# Designing a minibinder against a DUF6465 family protein from Anaerostipes

Target sequence: YKEKISSGKYFHNVLCLSEAKGMDINMKIYTEVQFQSHNVLVADVEKTVKEDIKSKGVKLNSLSSLEIYYQPENLSVFYVAKAKDGTSISNDEPLSIE

Starting binder, 87 residues: NREERRVRRIARRIVREIKRLIREARKLLPEGSDIDVRIKIILDGGNVTIHVTIYDENGNELKGEVFKAYSENFSLFLRLFFKVLNQ

## The site

The binder's first strand, Ile35 to Leu43, lay alongside target residues Asn26 to Gln34, joined to them by backbone hydrogen bonds. Its first helix met target Asp24, Asn26 and Met27. Its second helix covered a largely hydrophobic surface that included target Val33, Phe35, Val42, Tyr69 and Pro72.

None of these binders was made or tested; all structures and binding effects are predictions.

## Asparagine in place of Phe82

Asparagine in place of binder Phe82 left predicted binding essentially unchanged. The phenylalanine, on the second helix, had rested against target Thr31 and Val42, whereas asparagine only grazed target Asn13, Val14 and Val42. The large ring apparently offered little net benefit. The starting design remained the running best.

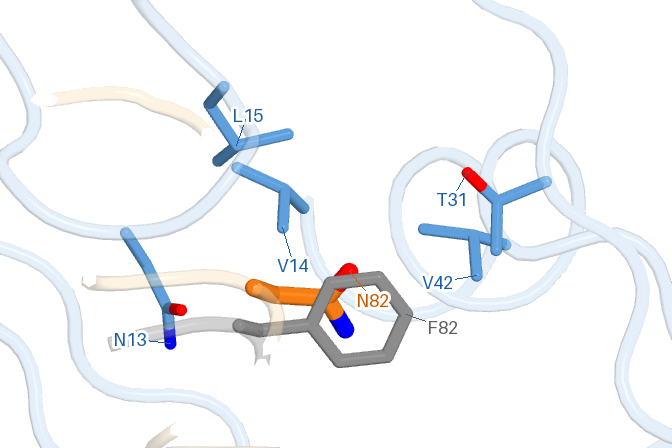
Asparagine (orange) in place of binder Phe82 (gray), with target residues in blue, including Asn13, Val14, Thr31 and Val42. Each close-up shows one of several predicted models, with close polar atoms joined by dashes; the text goes by what most predictions agree on, which may be fewer bonds.

## Phenylalanine in place of Arg79

With phenylalanine in place of binder Arg79, predicted binding improved. Both side chains reached from the second helix to target Tyr69, so the partner stayed the same while the chemistry changed. A neutral aromatic ring may suit that tyrosine's surroundings better than a flexible, charged chain. This mutant became the running best.

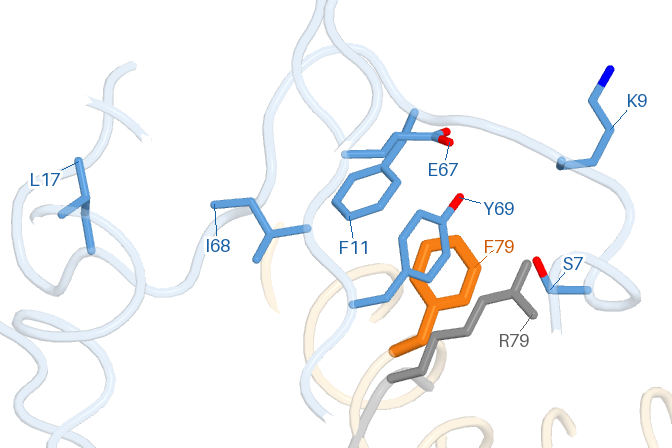
Phenylalanine in place of binder Arg79, with target residues including Phe11, Glu67 and Tyr69.

## Valine in place of Arg26

The mutant with valine in place of binder Arg26 ranked about level with the running best. Arginine, on the first helix, had formed a salt bridge with target Asp24 and a hydrogen bond to the backbone of target Asn26. Valine instead met target Ile25, and the binder shifted. Those polar links seemed dispensable, or else the new contact offset their loss. The swap was not kept.

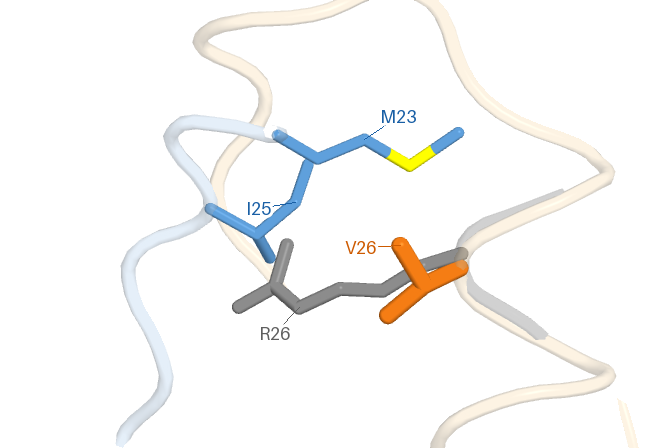
Valine in place of binder Arg26, with the old binder overlaid on the new pose beside target Met23 and Ile25.

## Proline in place of Asp36

Proline in place of binder Asp36 reduced predicted binding. Aspartate, in the pairing strand, had lain against target Tyr30; proline only brushed target Lys28. Binder Ile35 also lost its contact with target Met27, and binder Arg26 its hydrogen bond to target Asn26. Proline restricts backbone geometry and probably distorted this end of the strand. Asp36 stayed.

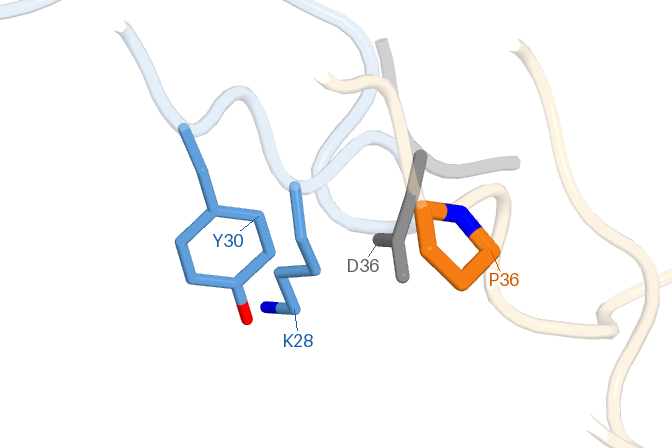
Proline in place of binder Asp36, beside target Lys28 and Tyr30.

## Serine in place of Phe74

Serine in place of binder Phe74 gave a mutant that ranked lower. The ring, on the second helix, had touched target Phe35 and Pro72, but serine reached only Phe35. Neighbouring contacts rearranged, with binder Leu43 leaving target Val33 and Pro72 for Phe35. A small polar side chain probably could not fill this corner, and the swap was dropped.

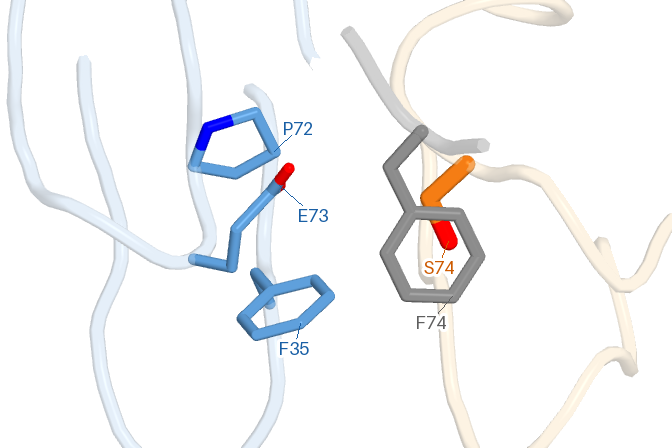
Serine in place of binder Phe74, near target Phe35, Pro72 and Glu73.

## Glutamine in place of Arg26, lysine in place of Arg38

Predicted binding was reduced by glutamine in place of binder Arg26 together with lysine in place of Arg38. Glutamine gave up the links to target Asp24 and Asn26, and lysine, on the strand, scarcely reached target Tyr30, where arginine had rested. The binder also shifted. Since valine had been tolerated at position 26, losing that arginine seems an incomplete explanation, but the two effects could not be separated. Neither swap was kept.

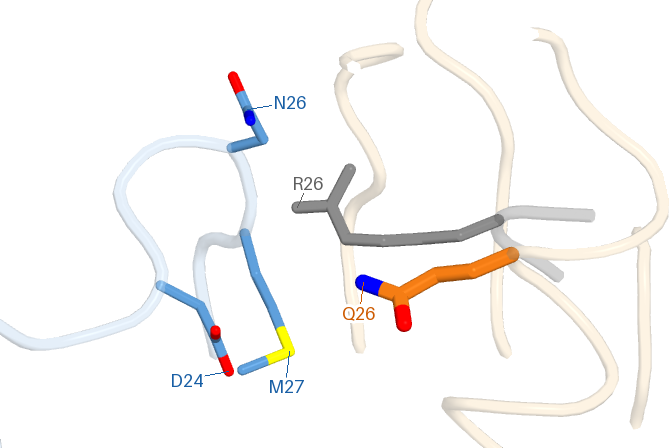
Glutamine in place of binder Arg26, with target Asp24, Asn26 and Met27.

## Valine in place of Leu29, tyrosine in place of Phe74

A mutant carrying valine in place of binder Leu29 and tyrosine in place of Phe74 ranked higher. Position 29, in a loop, had no lasting contact with the target before or after. Tyrosine preserved the ring's contacts with target Phe35 and Pro72 and added Glu73, whose polarity may suit a hydroxyl group. That makes tyrosine a plausible contributor, although an indirect effect of valine remains possible. Both swaps entered the running best.

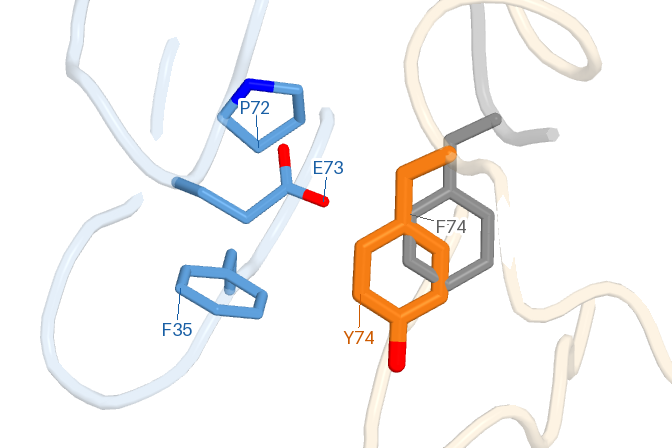
Tyrosine in place of binder Phe74, near target Phe35, Pro72 and Glu73.

## Glutamate in place of Leu43, tyrosine in place of Glu72

Glutamate in place of binder Leu43, combined with tyrosine in place of Glu72, greatly reduced predicted binding. At the strand's end, glutamate retained the backbone pairing with target Gln34 but lost leucine's contacts with target Val33 and Pro72. In the loop, tyrosine lost a faint contact with target Glu73. Placing a charge against a hydrophobic patch was the likelier problem, though neither swap was tried alone. Both were discarded.

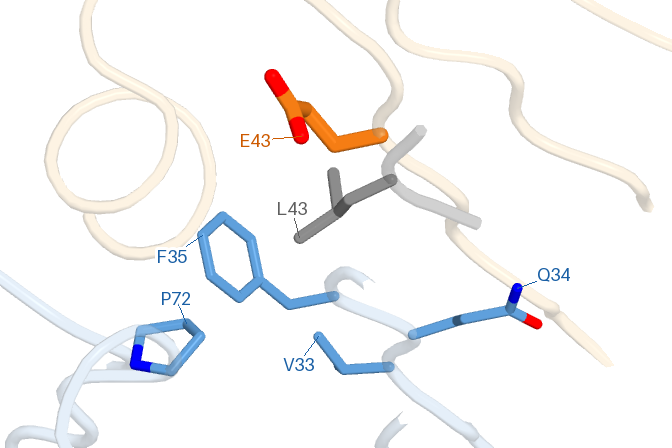
Glutamate in place of binder Leu43, with target Val33, Gln34, Phe35 and Pro72.

## Phenylalanine in place of Ser75

With phenylalanine in place of binder Ser75, the design ranked far lower. Serine, on the second helix, had sat against target Gln71; phenylalanine touched both Gln71 and target Tyr69. These contacts do not explain the drop, although the ring may have been too bulky for a position so close to the target. Ser75 stayed.

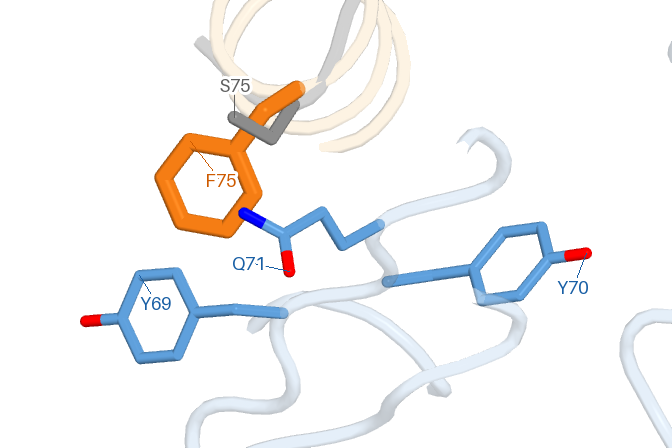
Phenylalanine in place of binder Ser75, beside target Tyr69, Tyr70 and Gln71.

## Histidine in place of Glu72

Predicted binding was about the same with histidine in place of binder Glu72. Either residue only skimmed target Glu73 from the loop, and binder Leu78 lost its contact with target Tyr70 at no evident cost. Removing a negative charge near another might have helped, but this position was probably too peripheral. The running best stood.

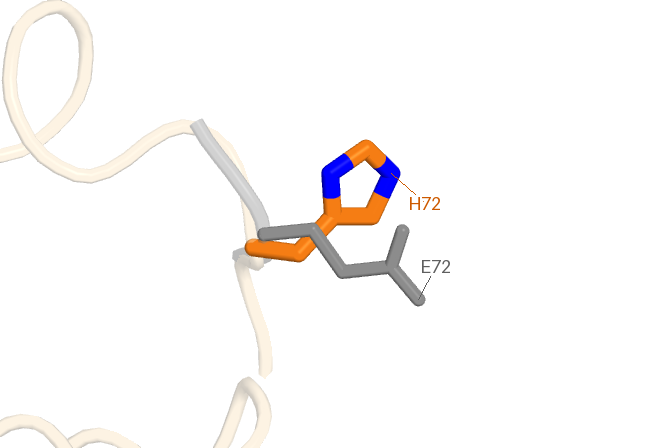
Histidine in place of binder Glu72, with no target residue near enough to be shown.

## Leucine in place of Phe82

Leucine in place of binder Phe82 improved predicted binding. It kept the contact with target Val42 and exchanged target Thr31 for Phe11. Further along the helix, binder Ser75 gained a hydrogen bond to the backbone of target Tyr70. A smaller hydrophobic side chain may have let the helix settle while preserving packing that asparagine could not supply. This mutant became the running best.

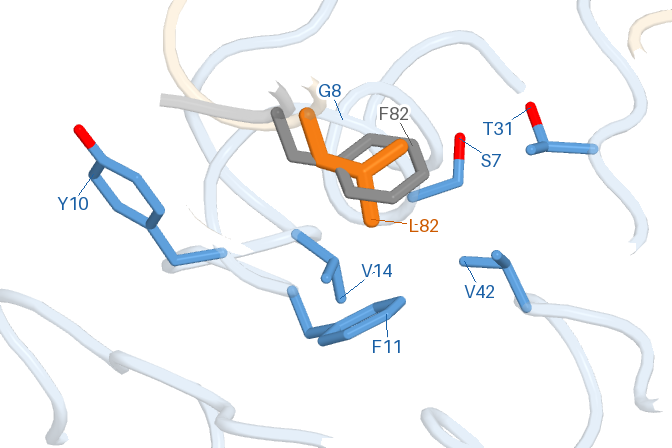
Leucine in place of binder Phe82, among target residues including Phe11, Thr31 and Val42.

## Methionine in place of Leu82

Methionine in place of binder Leu82 made no appreciable difference to predicted binding. Methionine held on to target Val42 and touched Thr31 instead of Phe11, while binder Lys83 lost contact with target Tyr10. The position thus appeared to accept either of these nonaromatic hydrophobic side chains. Leucine was retained.

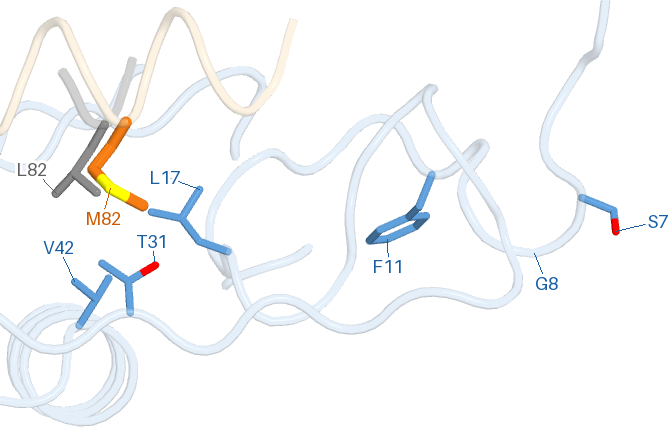
Methionine in place of binder Leu82, among target residues including Phe11, Thr31 and Val42.

## Histidine in place of Gly32, phenylalanine in place of Leu43

Together, histidine in place of binder Gly32 and phenylalanine in place of Leu43 left predicted binding roughly unchanged. In the loop, histidine made a backbone hydrogen bond to target Asn26, which glycine had hardly reached. Phenylalanine preserved leucine's contacts with target Val33, Gln34 and Pro72, consistent with a preference for hydrophobic residues there. Binder Ser75 and Lys83 lost their links to target Tyr70 and Tyr10, respectively, perhaps cancelling any gain. Neither swap was carried forward.

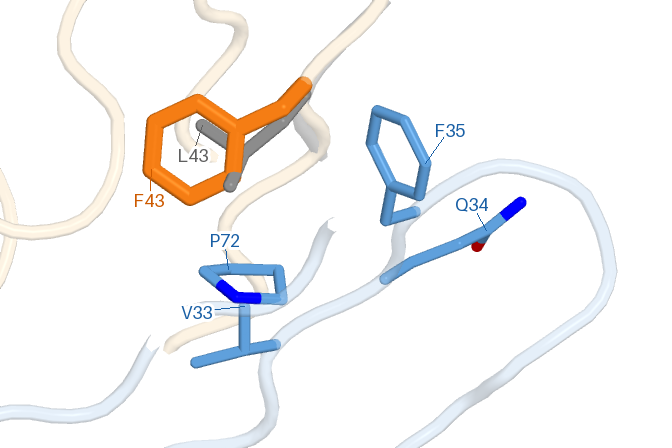
Phenylalanine in place of binder Leu43, with target Val33, Gln34, Phe35 and Pro72.

## Threonine in place of Val37, isoleucine in place of Lys40

The mutant with threonine in place of binder Val37 and isoleucine in place of Lys40 ranked lower. Both sat in the pairing strand. Threonine, shaped like valine but polar, kept the backbone pairing and the contact with target Ile29 but lost target Met27. Isoleucine still lay against target Gln34 but could not reproduce lysine's hydrogen bond to it. Either loss could have mattered, and both swaps were dropped.

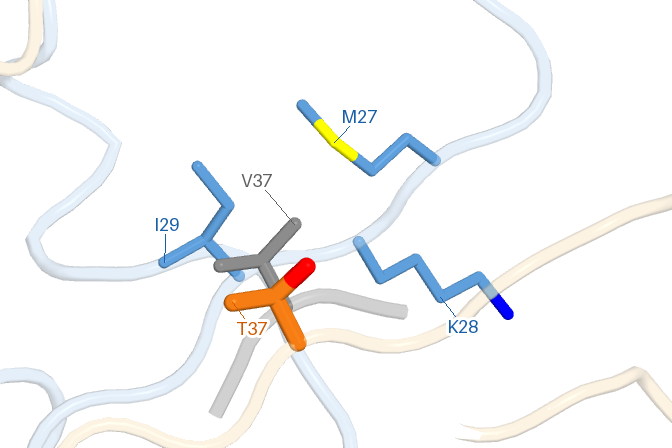
Threonine in place of binder Val37, beside target Met27, Lys28 and Ile29.

## Glutamate in place of Ser75, isoleucine in place of Phe79

Predicted binding fell sharply with glutamate in place of binder Ser75 and isoleucine in place of Phe79. Glutamate lost serine's hydrogen bond to the backbone of target Tyr70 and lay against target Gln71, bringing its negative charge close to target Glu73. Isoleucine touched target Phe11 instead of Tyr10 and Tyr69. Charge repulsion and lost aromatic packing may both have contributed. The running best was kept.

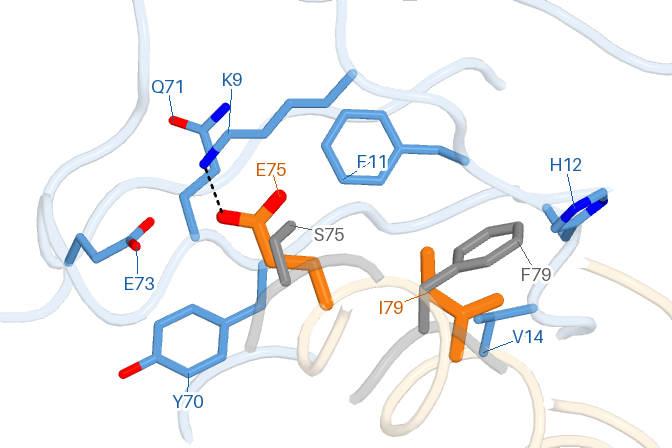
Glutamate in place of binder Ser75 and isoleucine in place of Phe79, with target residues including Phe11, Tyr70, Gln71 and Glu73.

## Leucine in place of Tyr74

Leucine in place of binder Tyr74 reduced predicted binding. Tyrosine had spanned target Phe35, Pro72 and Glu73, whereas leucine reached only Phe35. The binder shifted, and its Leu82 and Lys83 lost contact with target Val42 and Tyr10, respectively. Taken with the serine mutant, this suggested that the position needed the reach of an aromatic ring, beyond simple hydrophobicity. Tyr74 stayed.

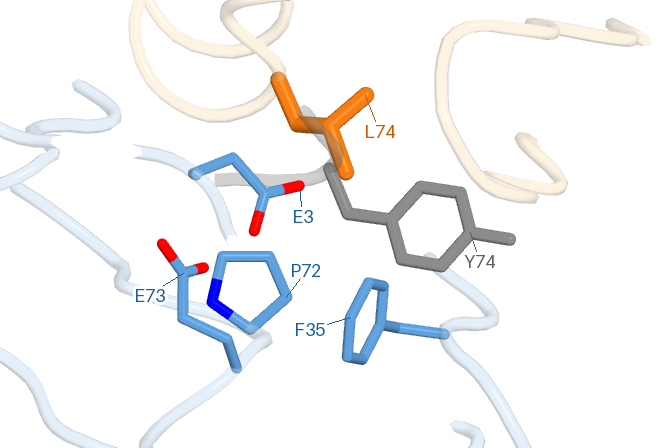
Leucine in place of binder Tyr74, with target Glu3, Phe35, Pro72 and Glu73.

## The final design

The best design overall carried valine in place of Leu29, tyrosine in place of Phe74, phenylalanine in place of Arg79 and leucine in place of Phe82. It ranked far higher than the start, and its interface was predicted with confidence.

Final binder: NREERRVRRIARRIVREIKRLIREARKLVPEGSDIDVRIKIILDGGNVTIHVTIYDENGNELKGEVFKAYSENYSLFLFLFLKVLNQ

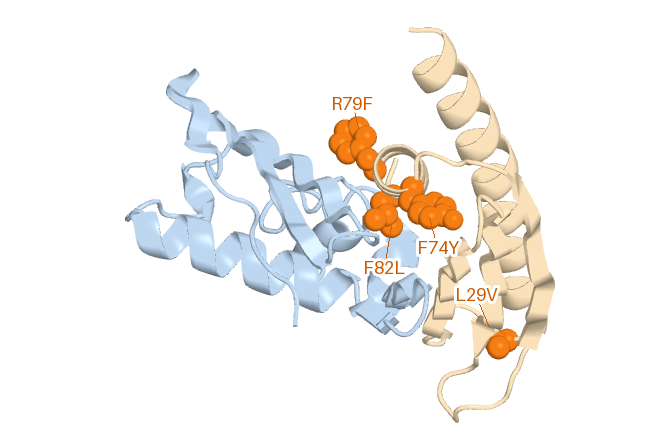
The final complex, with the target in pale blue, the binder in pale orange and the side chains that differ from the start as orange spheres.

## What this target wants from a binder

The predictions favored a regular strand paired with target Asn26 to Gln34. Hydrophobic binder side chains at 35, 37, 39 and 41 covered target Met27, Ile29 and Thr31, while leucine or phenylalanine at 43 met target Val33 and Pro72. Binder Arg38 and Lys40 met target Tyr30 and Gln34, though their individual value was not isolated.

On the binder's second helix, the predictions favored an aromatic residue at 74 against target Phe35 and Pro72, a small serine at 75 beside the backbone of target Tyr70, phenylalanine at 79 against target Tyr10 and Tyr69, and leucine or methionine at 82 against target Val42.

They argued against proline at binder position 36, a nonaromatic residue at 74 and a bulky ring at 75. Less certainly, because the evidence came from paired swaps, they also argued against a polar residue at 37 and a negative charge at 43 or 75.